Antibody Fv variants against tRNA 2-thiouridine synthesizing protein D

The target was tRNA 2-thiouridine synthesizing protein D from Cellvibrionaceae.

Target sequence: MLFSLVINSGPHSLHGGTSYNALQYAQALVRNQHKIHRLFFYGDGVYNLNAQAITPQGEFDLAAAWSTFINENNIDSVVCIAAAARRGVLDESESKRHNKAAPNLLGNSELSGLGQLIEAAATSDRVITFG

Starting Fv: VH: DVQLQESGPSLVKPSQTLSLTCSVTGDSISSNLWSWIRKFPGNRLEYMGYVFNDEITYYNPSLKSRISITRDTSKNQYYLDLNSVTTEDTATYYCANPFRNYWGQGTLVTVSA VL: DIVLTQSPATLSVTPGNSVSLSCRASQSIDNKLHWYQQKSHESPRLLIKYASTRLSGIPSRFRGRGRGTRFRLSINSVETEDFGMYFCQQFETENLTFGGGTKLEIK

A model of the two together, with the target as the first chain:
Amino acid sequence: MLFSLVINSGPHSLHGGTSYNALQYAQALVRNQHKIHRLFFYGDGVYNLNAQAITPQGEFDLAAAWSTFINENNIDSVVCIAAAARRGVLDESESKRHNKAAPNLLGNSELSGLGQLIEAAATSDRVITFG
Amino acid sequence: DVQLQESGPSLVKPSQTLSLTCSVTGDSISSNLWSWIRKFPGNRLEYMGYVFNDEITYYNPSLKSRISITRDTSKNQYYLDLNSVTTEDTATYYCANPFRNYWGQGTLVTVSA
Amino acid sequence: DIVLTQSPATLSVTPGNSVSLSCRASQSIDNKLHWYQQKSHESPRLLIKYASTRLSGIPSRFRGRGRGTRFRLSINSVETEDFGMYFCQQFETENLTFGGGTKLEIK
């Protein structure tokens, strides 16, 4: 089956958090021979893709785990542009447009609008929302 | 098999709130997109809005502040509230996920004094 | 908002003949257009995805084509079961819109 996931919670919860559960679900989909069409990060979920986030010693680095998973599986990863802008998560284009010092969005992901979520709903067998 | 069933009044007076319920069986409303679509006399369709979850909801701009789409995942139901109705809101109302080809039977709502 | 203009509004045809229905978008929607059929007293149903991909179980006499702003739905050798309303619907933006519809009726 073809899945898309919507992640609406950030990486800052510890063991058992909603974003952590989303990652485990995504990993299980791949292990069970399903395909992921798109990951869509919305609301606080945009923080999962902040390359500048620092995870304290002894905590699970969920942002790094997301990045690894996206890269290893060549997944189309999309971040809501409005939610990202409000939260200071920027790609190179948005950083320059707003005269900010540097981009901080993981390079394996892109900013886009709600239209990418609609396209995921039109294409995927299931769209599952975490958060 | 997924089934959707609209329920609610068939007659509503002008200025009142039209409230409809969609009951879903065979799938969870906590996944996918769930919509309200209406068909006017004269066979024109209007996409009223949709919900993915409580934070990802979209409303047709023509309906602006008059429309609310909410859900109750424990009952596997989602709802339409349309405020301040007029006779122009007379239509057959469908709950649907048109991308998955899920449609209710439709319910005719007449707005009349 | 993206406006979809369907023409003709009504199309009368004798069963066995072929027809073509038009849908025009007010701006480019790439191939992000679905076609729906609605017969009398039935709910709409999805026929064609992404302008040209038939949904499983849809007869091969239905063919969609187009990209950008101009789209057509062709029905070769119309059968009596094909009469009803046909709607195009775009999903390029979050403001989902339908065309005004084409009524296909027996001549």

All structures and binding outcomes described here were computed, and none was measured.

The first variant, L:E94M, left predicted affinity about the same (H: and L: mark the sequentially numbered heavy and light chains; target residues have no prefix). Glutamate and methionine both lay against L114, suggesting that this contact did not require a charge. The starting Fv remained the working design.

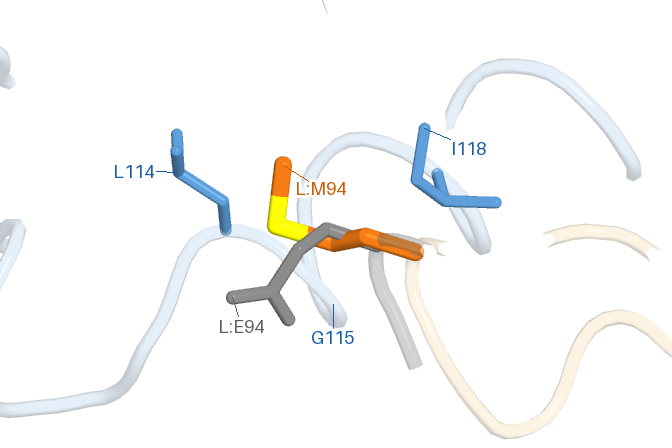
L:E94M beside L114, G115 and I118, with the old side chain gray, the new one orange and target residues blue. Throughout, dashed lines are the polar contacts of just the one model drawn; a bond that most other predictions lack is treated as absent in the text.

H:S31Y raised predicted affinity and was carried forward. The serine in CDR-H1 had rested against I128 on a target strand, whereas tyrosine reached both I128 and R126. Its broad ring probably covered more of the strand, including the hydrocarbon portion of the arginine. Elsewhere, L:Y50 gained contact with A122.

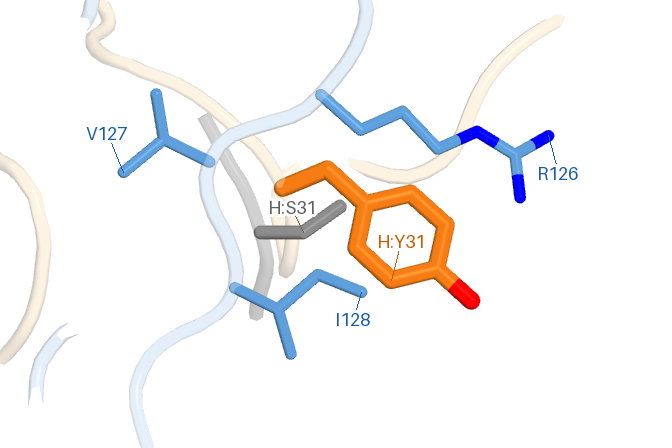
H:S31Y beside R126, V127 and I128.

With H:S30T + H:F99W + L:E92P, predicted affinity was much lower. H:30 remained peripheral, and L:P92 gained contact with helix residues G115, I118 and E119. However, the CDR-H3 tryptophan lost the phenylalanine's contact with A121, and H:N32 lost its hydrogen bonds to the V127 backbone, which bonded to H:Y31 instead. The bulkier ring or the proline may have shifted the Fv's seating.

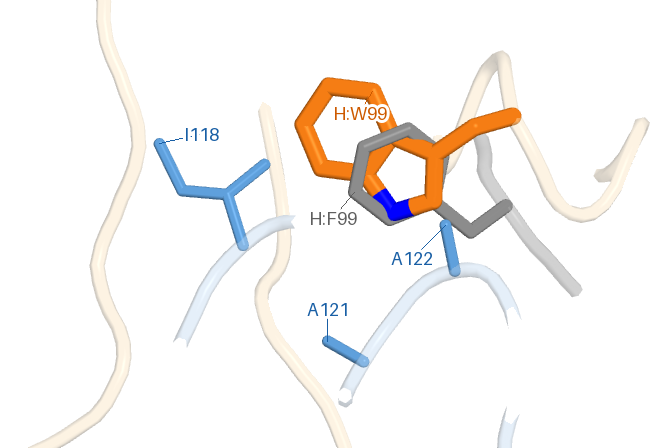
H:F99W with I118, A121 and A122.

H:N32D + H:Y50W + H:R100K gave higher predicted affinity and became the working design. Aspartate kept the asparagine's hydrogen bonds to the V127 backbone and added packing and a salt bridge with R126. H:W50 still met I118, while H:K100 replaced a salt bridge to D125 with a hydrogen bond to its backbone. The new charge pair was a plausible source of the gain, although no swap was tested alone.

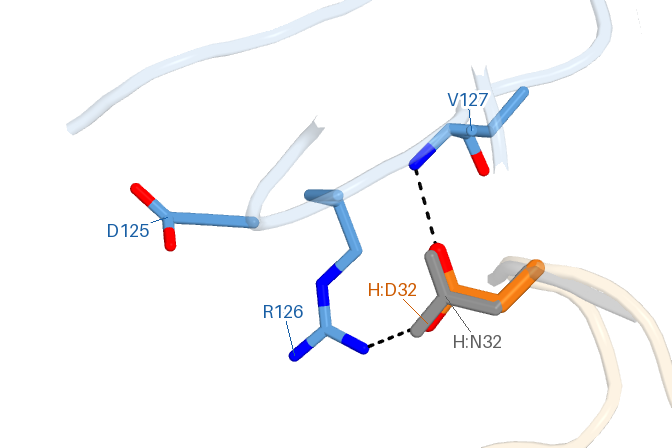
H:N32D with D125, R126 and V127.

Predicted affinity fell with H:D32H + H:W50Y + H:F52L + H:K100F. Histidine bonded to the D125 backbone but gave up the R126 salt bridge and the V127 hydrogen bonds, and H:F100 lost the lysine's bond to D125. H:Y50 and H:L52 retained their predecessors' hydrophobic partners, so the polar losses seemed the likelier cause.

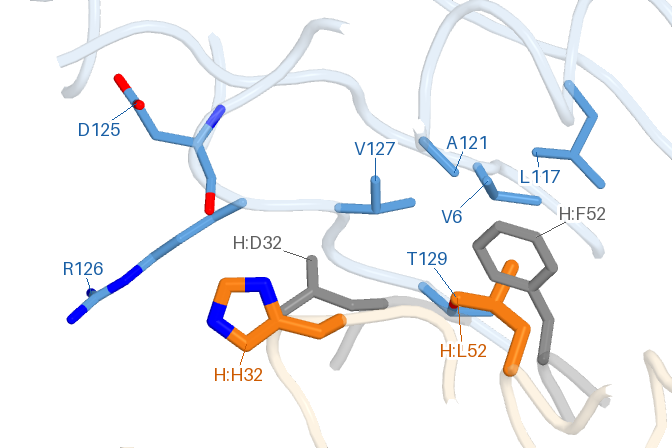
H:F52L and H:D32H among L117, D125, R126 and V127.

The variant H:D32N + H:I56K + L:Y50I + L:F91Y had far lower predicted affinity. Asparagine preserved the V127 bonds, but R126 lost its salt bridges to both H:32 and H:D27. In CDR-L2, isoleucine lost the tyrosine's hydrogen bonds to E119 and T123 and its contact with A122. H:K56 still met Y42, and L:Y91 covered more of the helix, apparently without making up for these losses.

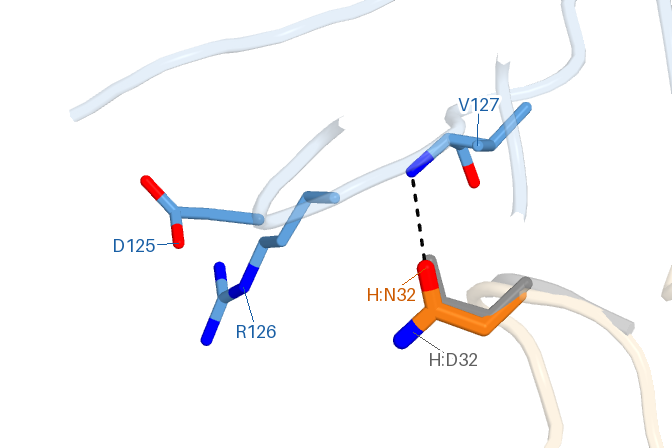
H:D32N near D125, R126 and V127.

H:F52G + H:F99L + L:Y50F + L:L96V lowered predicted affinity sharply. Glycine removed the CDR-H2 ring that had met L117 and V127, and H:L99 no longer reached I118. L:F50 stayed against the helix but lacked the hydroxyl for bonding to E119 and T123, while L:96 remained marginal. Lost hydrophobic packing and lost hydrogen bonds could both have contributed.

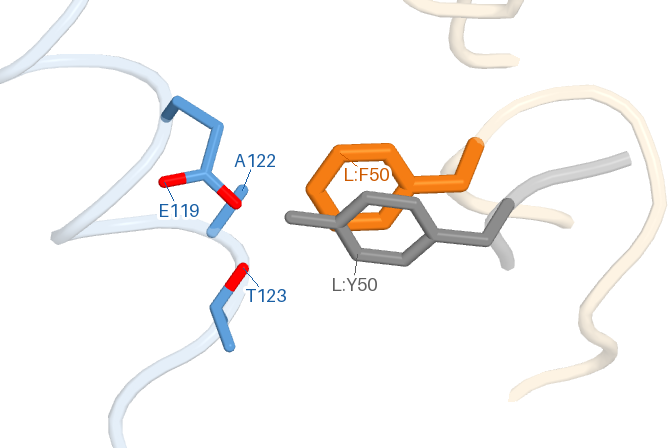
L:Y50F with E119, A122 and T123.

For H:W50Y + H:I56L + L:T93F + L:E94S, predicted affinity was lower. H:Y50 kept I118, L:S94 kept L114, and H:L56 reached L117 as well as Y42. L:F93 made no persistent contact, but the threonine had only grazed the target. The contacts did not explain the decline.

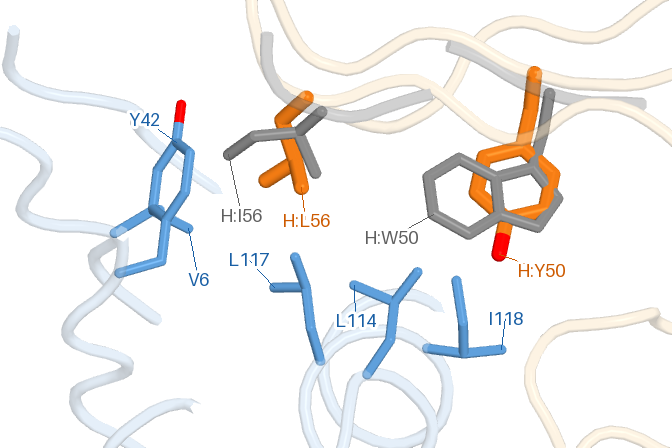
H:I56L and H:W50Y among Y42, L114, L117 and I118.

Combining H:I56L + H:F99W + H:K100F + L:L96F produced much lower predicted affinity. The Fv could not be placed reliably on the target, so no new contacts could be assigned. The original residues had met Y42, the helix from I118 to A122, and the D125 backbone. Crowding by the added aromatic bulk was one possible explanation.

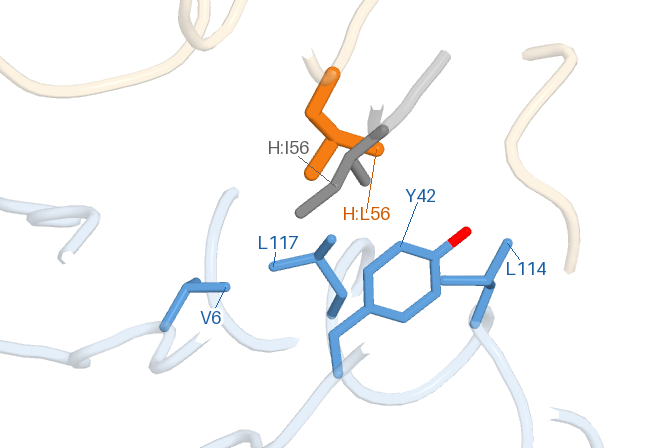
H:I56L with V6, Y42, L114 and L117.

A large drop in predicted affinity followed H:L33V + L:H34W + L:Y50L. H:V33 added I118 to its A121 contact and L:W34 settled against A122, but L:L50 lost the hydrogen bonds to E119 and T123. Every variant replacing L:Y50 had thus fared poorly, pointing to a role for its hydroxyl, though other swaps were always present.

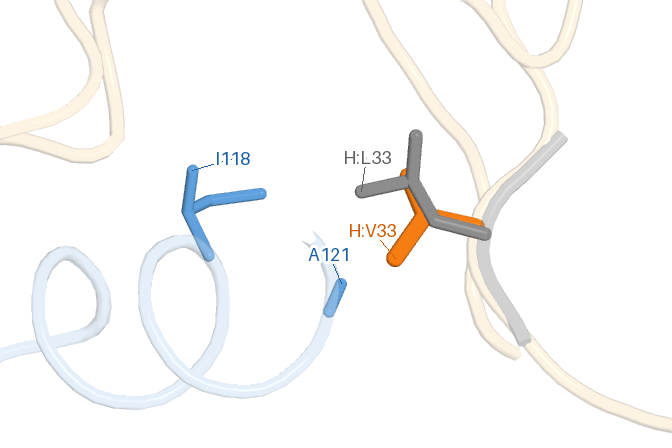
H:L33V beside I118 and A121.

L:N31K made no appreciable difference to predicted affinity, and the working design stayed as it was. Neither asparagine nor lysine at this CDR-L1 position engaged the target consistently.

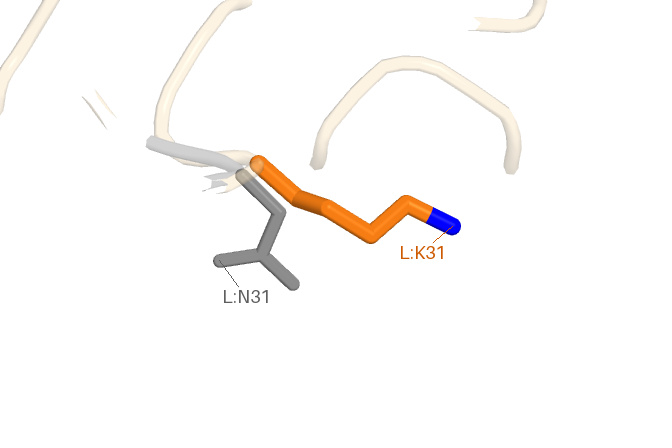
L:N31K, with no target residue close enough to be drawn.

H:Y31R + H:D32Q + H:F52M + L:E94G left predicted affinity far lower. Arginine kept the tyrosine's packing partners but put a positive charge near R126, while glutamine gave up the salt bridge to R126 and the bonds to V127. Together, they probably made CDR-H1 a poorer electrostatic match for the strand. H:M52 retained L117 and V127, whereas L:G94 only brushed L114.

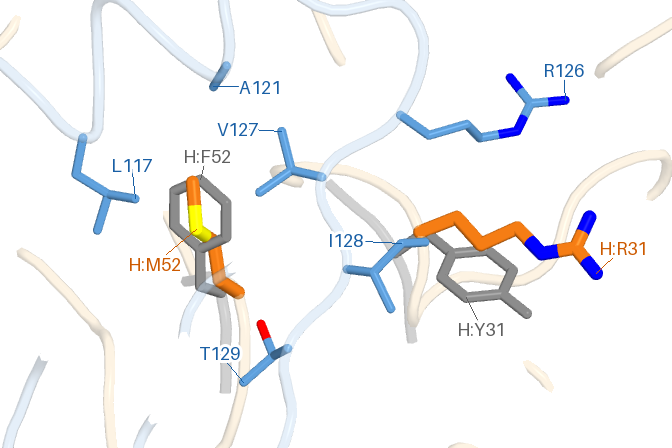
H:F52M and H:Y31R among L117, R126, V127 and I128.

With H:F52L + L:N31K + L:A51T + L:E92K, predicted affinity was higher, and all four swaps entered the working design. H:L52 kept L117 but lost V127, L:K31 and L:T51 made no lasting contact, and L:K92 merely skimmed G115. Elsewhere, L:K32 and L:F91 gained contact with E119, while L:Y50 lost its bond to T123. A more positive light chain may have suited the acidic E119, but the swapped residues' own contacts did not account for the gain.

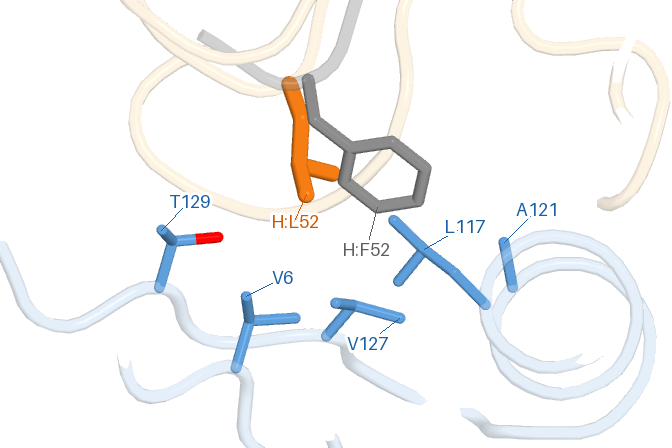
H:F52L with V6, L117, A121, V127 and T129.

L:K32Y left predicted affinity essentially unchanged and was not kept. Tyrosine lay against E119 as lysine had, suggesting that a positive charge was not essential here. L:Y50 regained its T123 bond and L:E94 reached I118, without evident net benefit.

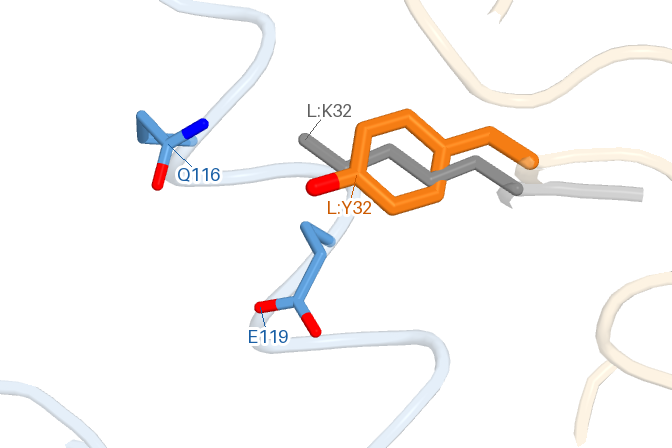
L:K32Y beside Q116 and E119.

The best design overall carried H:S31Y + H:N32D + H:Y50W + H:F52L + H:R100K + L:N31K + L:A51T + L:E92K. Its predicted affinity was much higher than that of the starting Fv, and its interface was modelled with confidence.

Final Fv: VH: DVQLQESGPSLVKPSQTLSLTCSVTGDSISYDLWSWIRKFPGNRLEYMGWVLNDEITYYNPSLKSRISITRDTSKNQYYLDLNSVTTEDTATYYCANPFKNYWGQGTLVTVSA VL: DIVLTQSPATLSVTPGNSVSLSCRASQSIDKKLHWYQQKSHESPRLLIKYTSTRLSGIPSRFRGRGRGTRFRLSINSVETEDFGMYFCQQFKTENLTFGGGTKLEIK

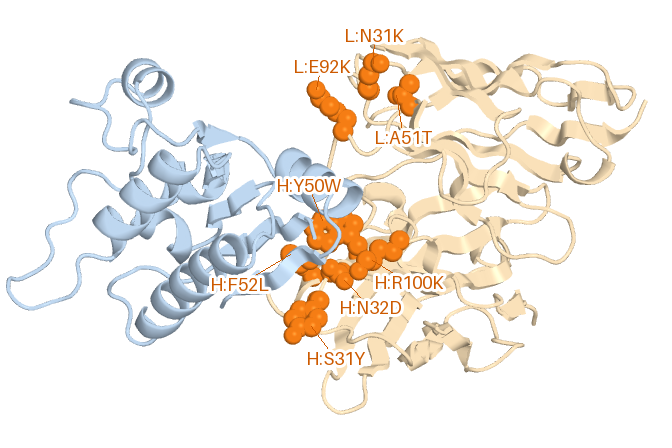
The final complex, with the target pale blue, the binder pale orange and side chains that differ from the start as orange spheres.

Along the target strand, the predictions favored a tyrosine at H:31 over R126 and I128, and an aspartate at H:32 that bonded to the V127 backbone and joined H:D27 in pairing with R126. Against helix residues L117, I118, A121 and A122, they favored a hydrophobic surface formed by H:L33, H:W50, H:L52, H:F99 and L:F91, bordered by L:Y50 hydrogen bonding to E119. L:31, L:32 and L:94 each tolerated a single swap. The changes to avoid, all inferred from combined swaps, were removing the acid at H:32, placing a positive charge at H:31, replacing L:Y50, cutting H:52 to glycine, enlarging or shrinking H:F99, and putting phenylalanine at H:100.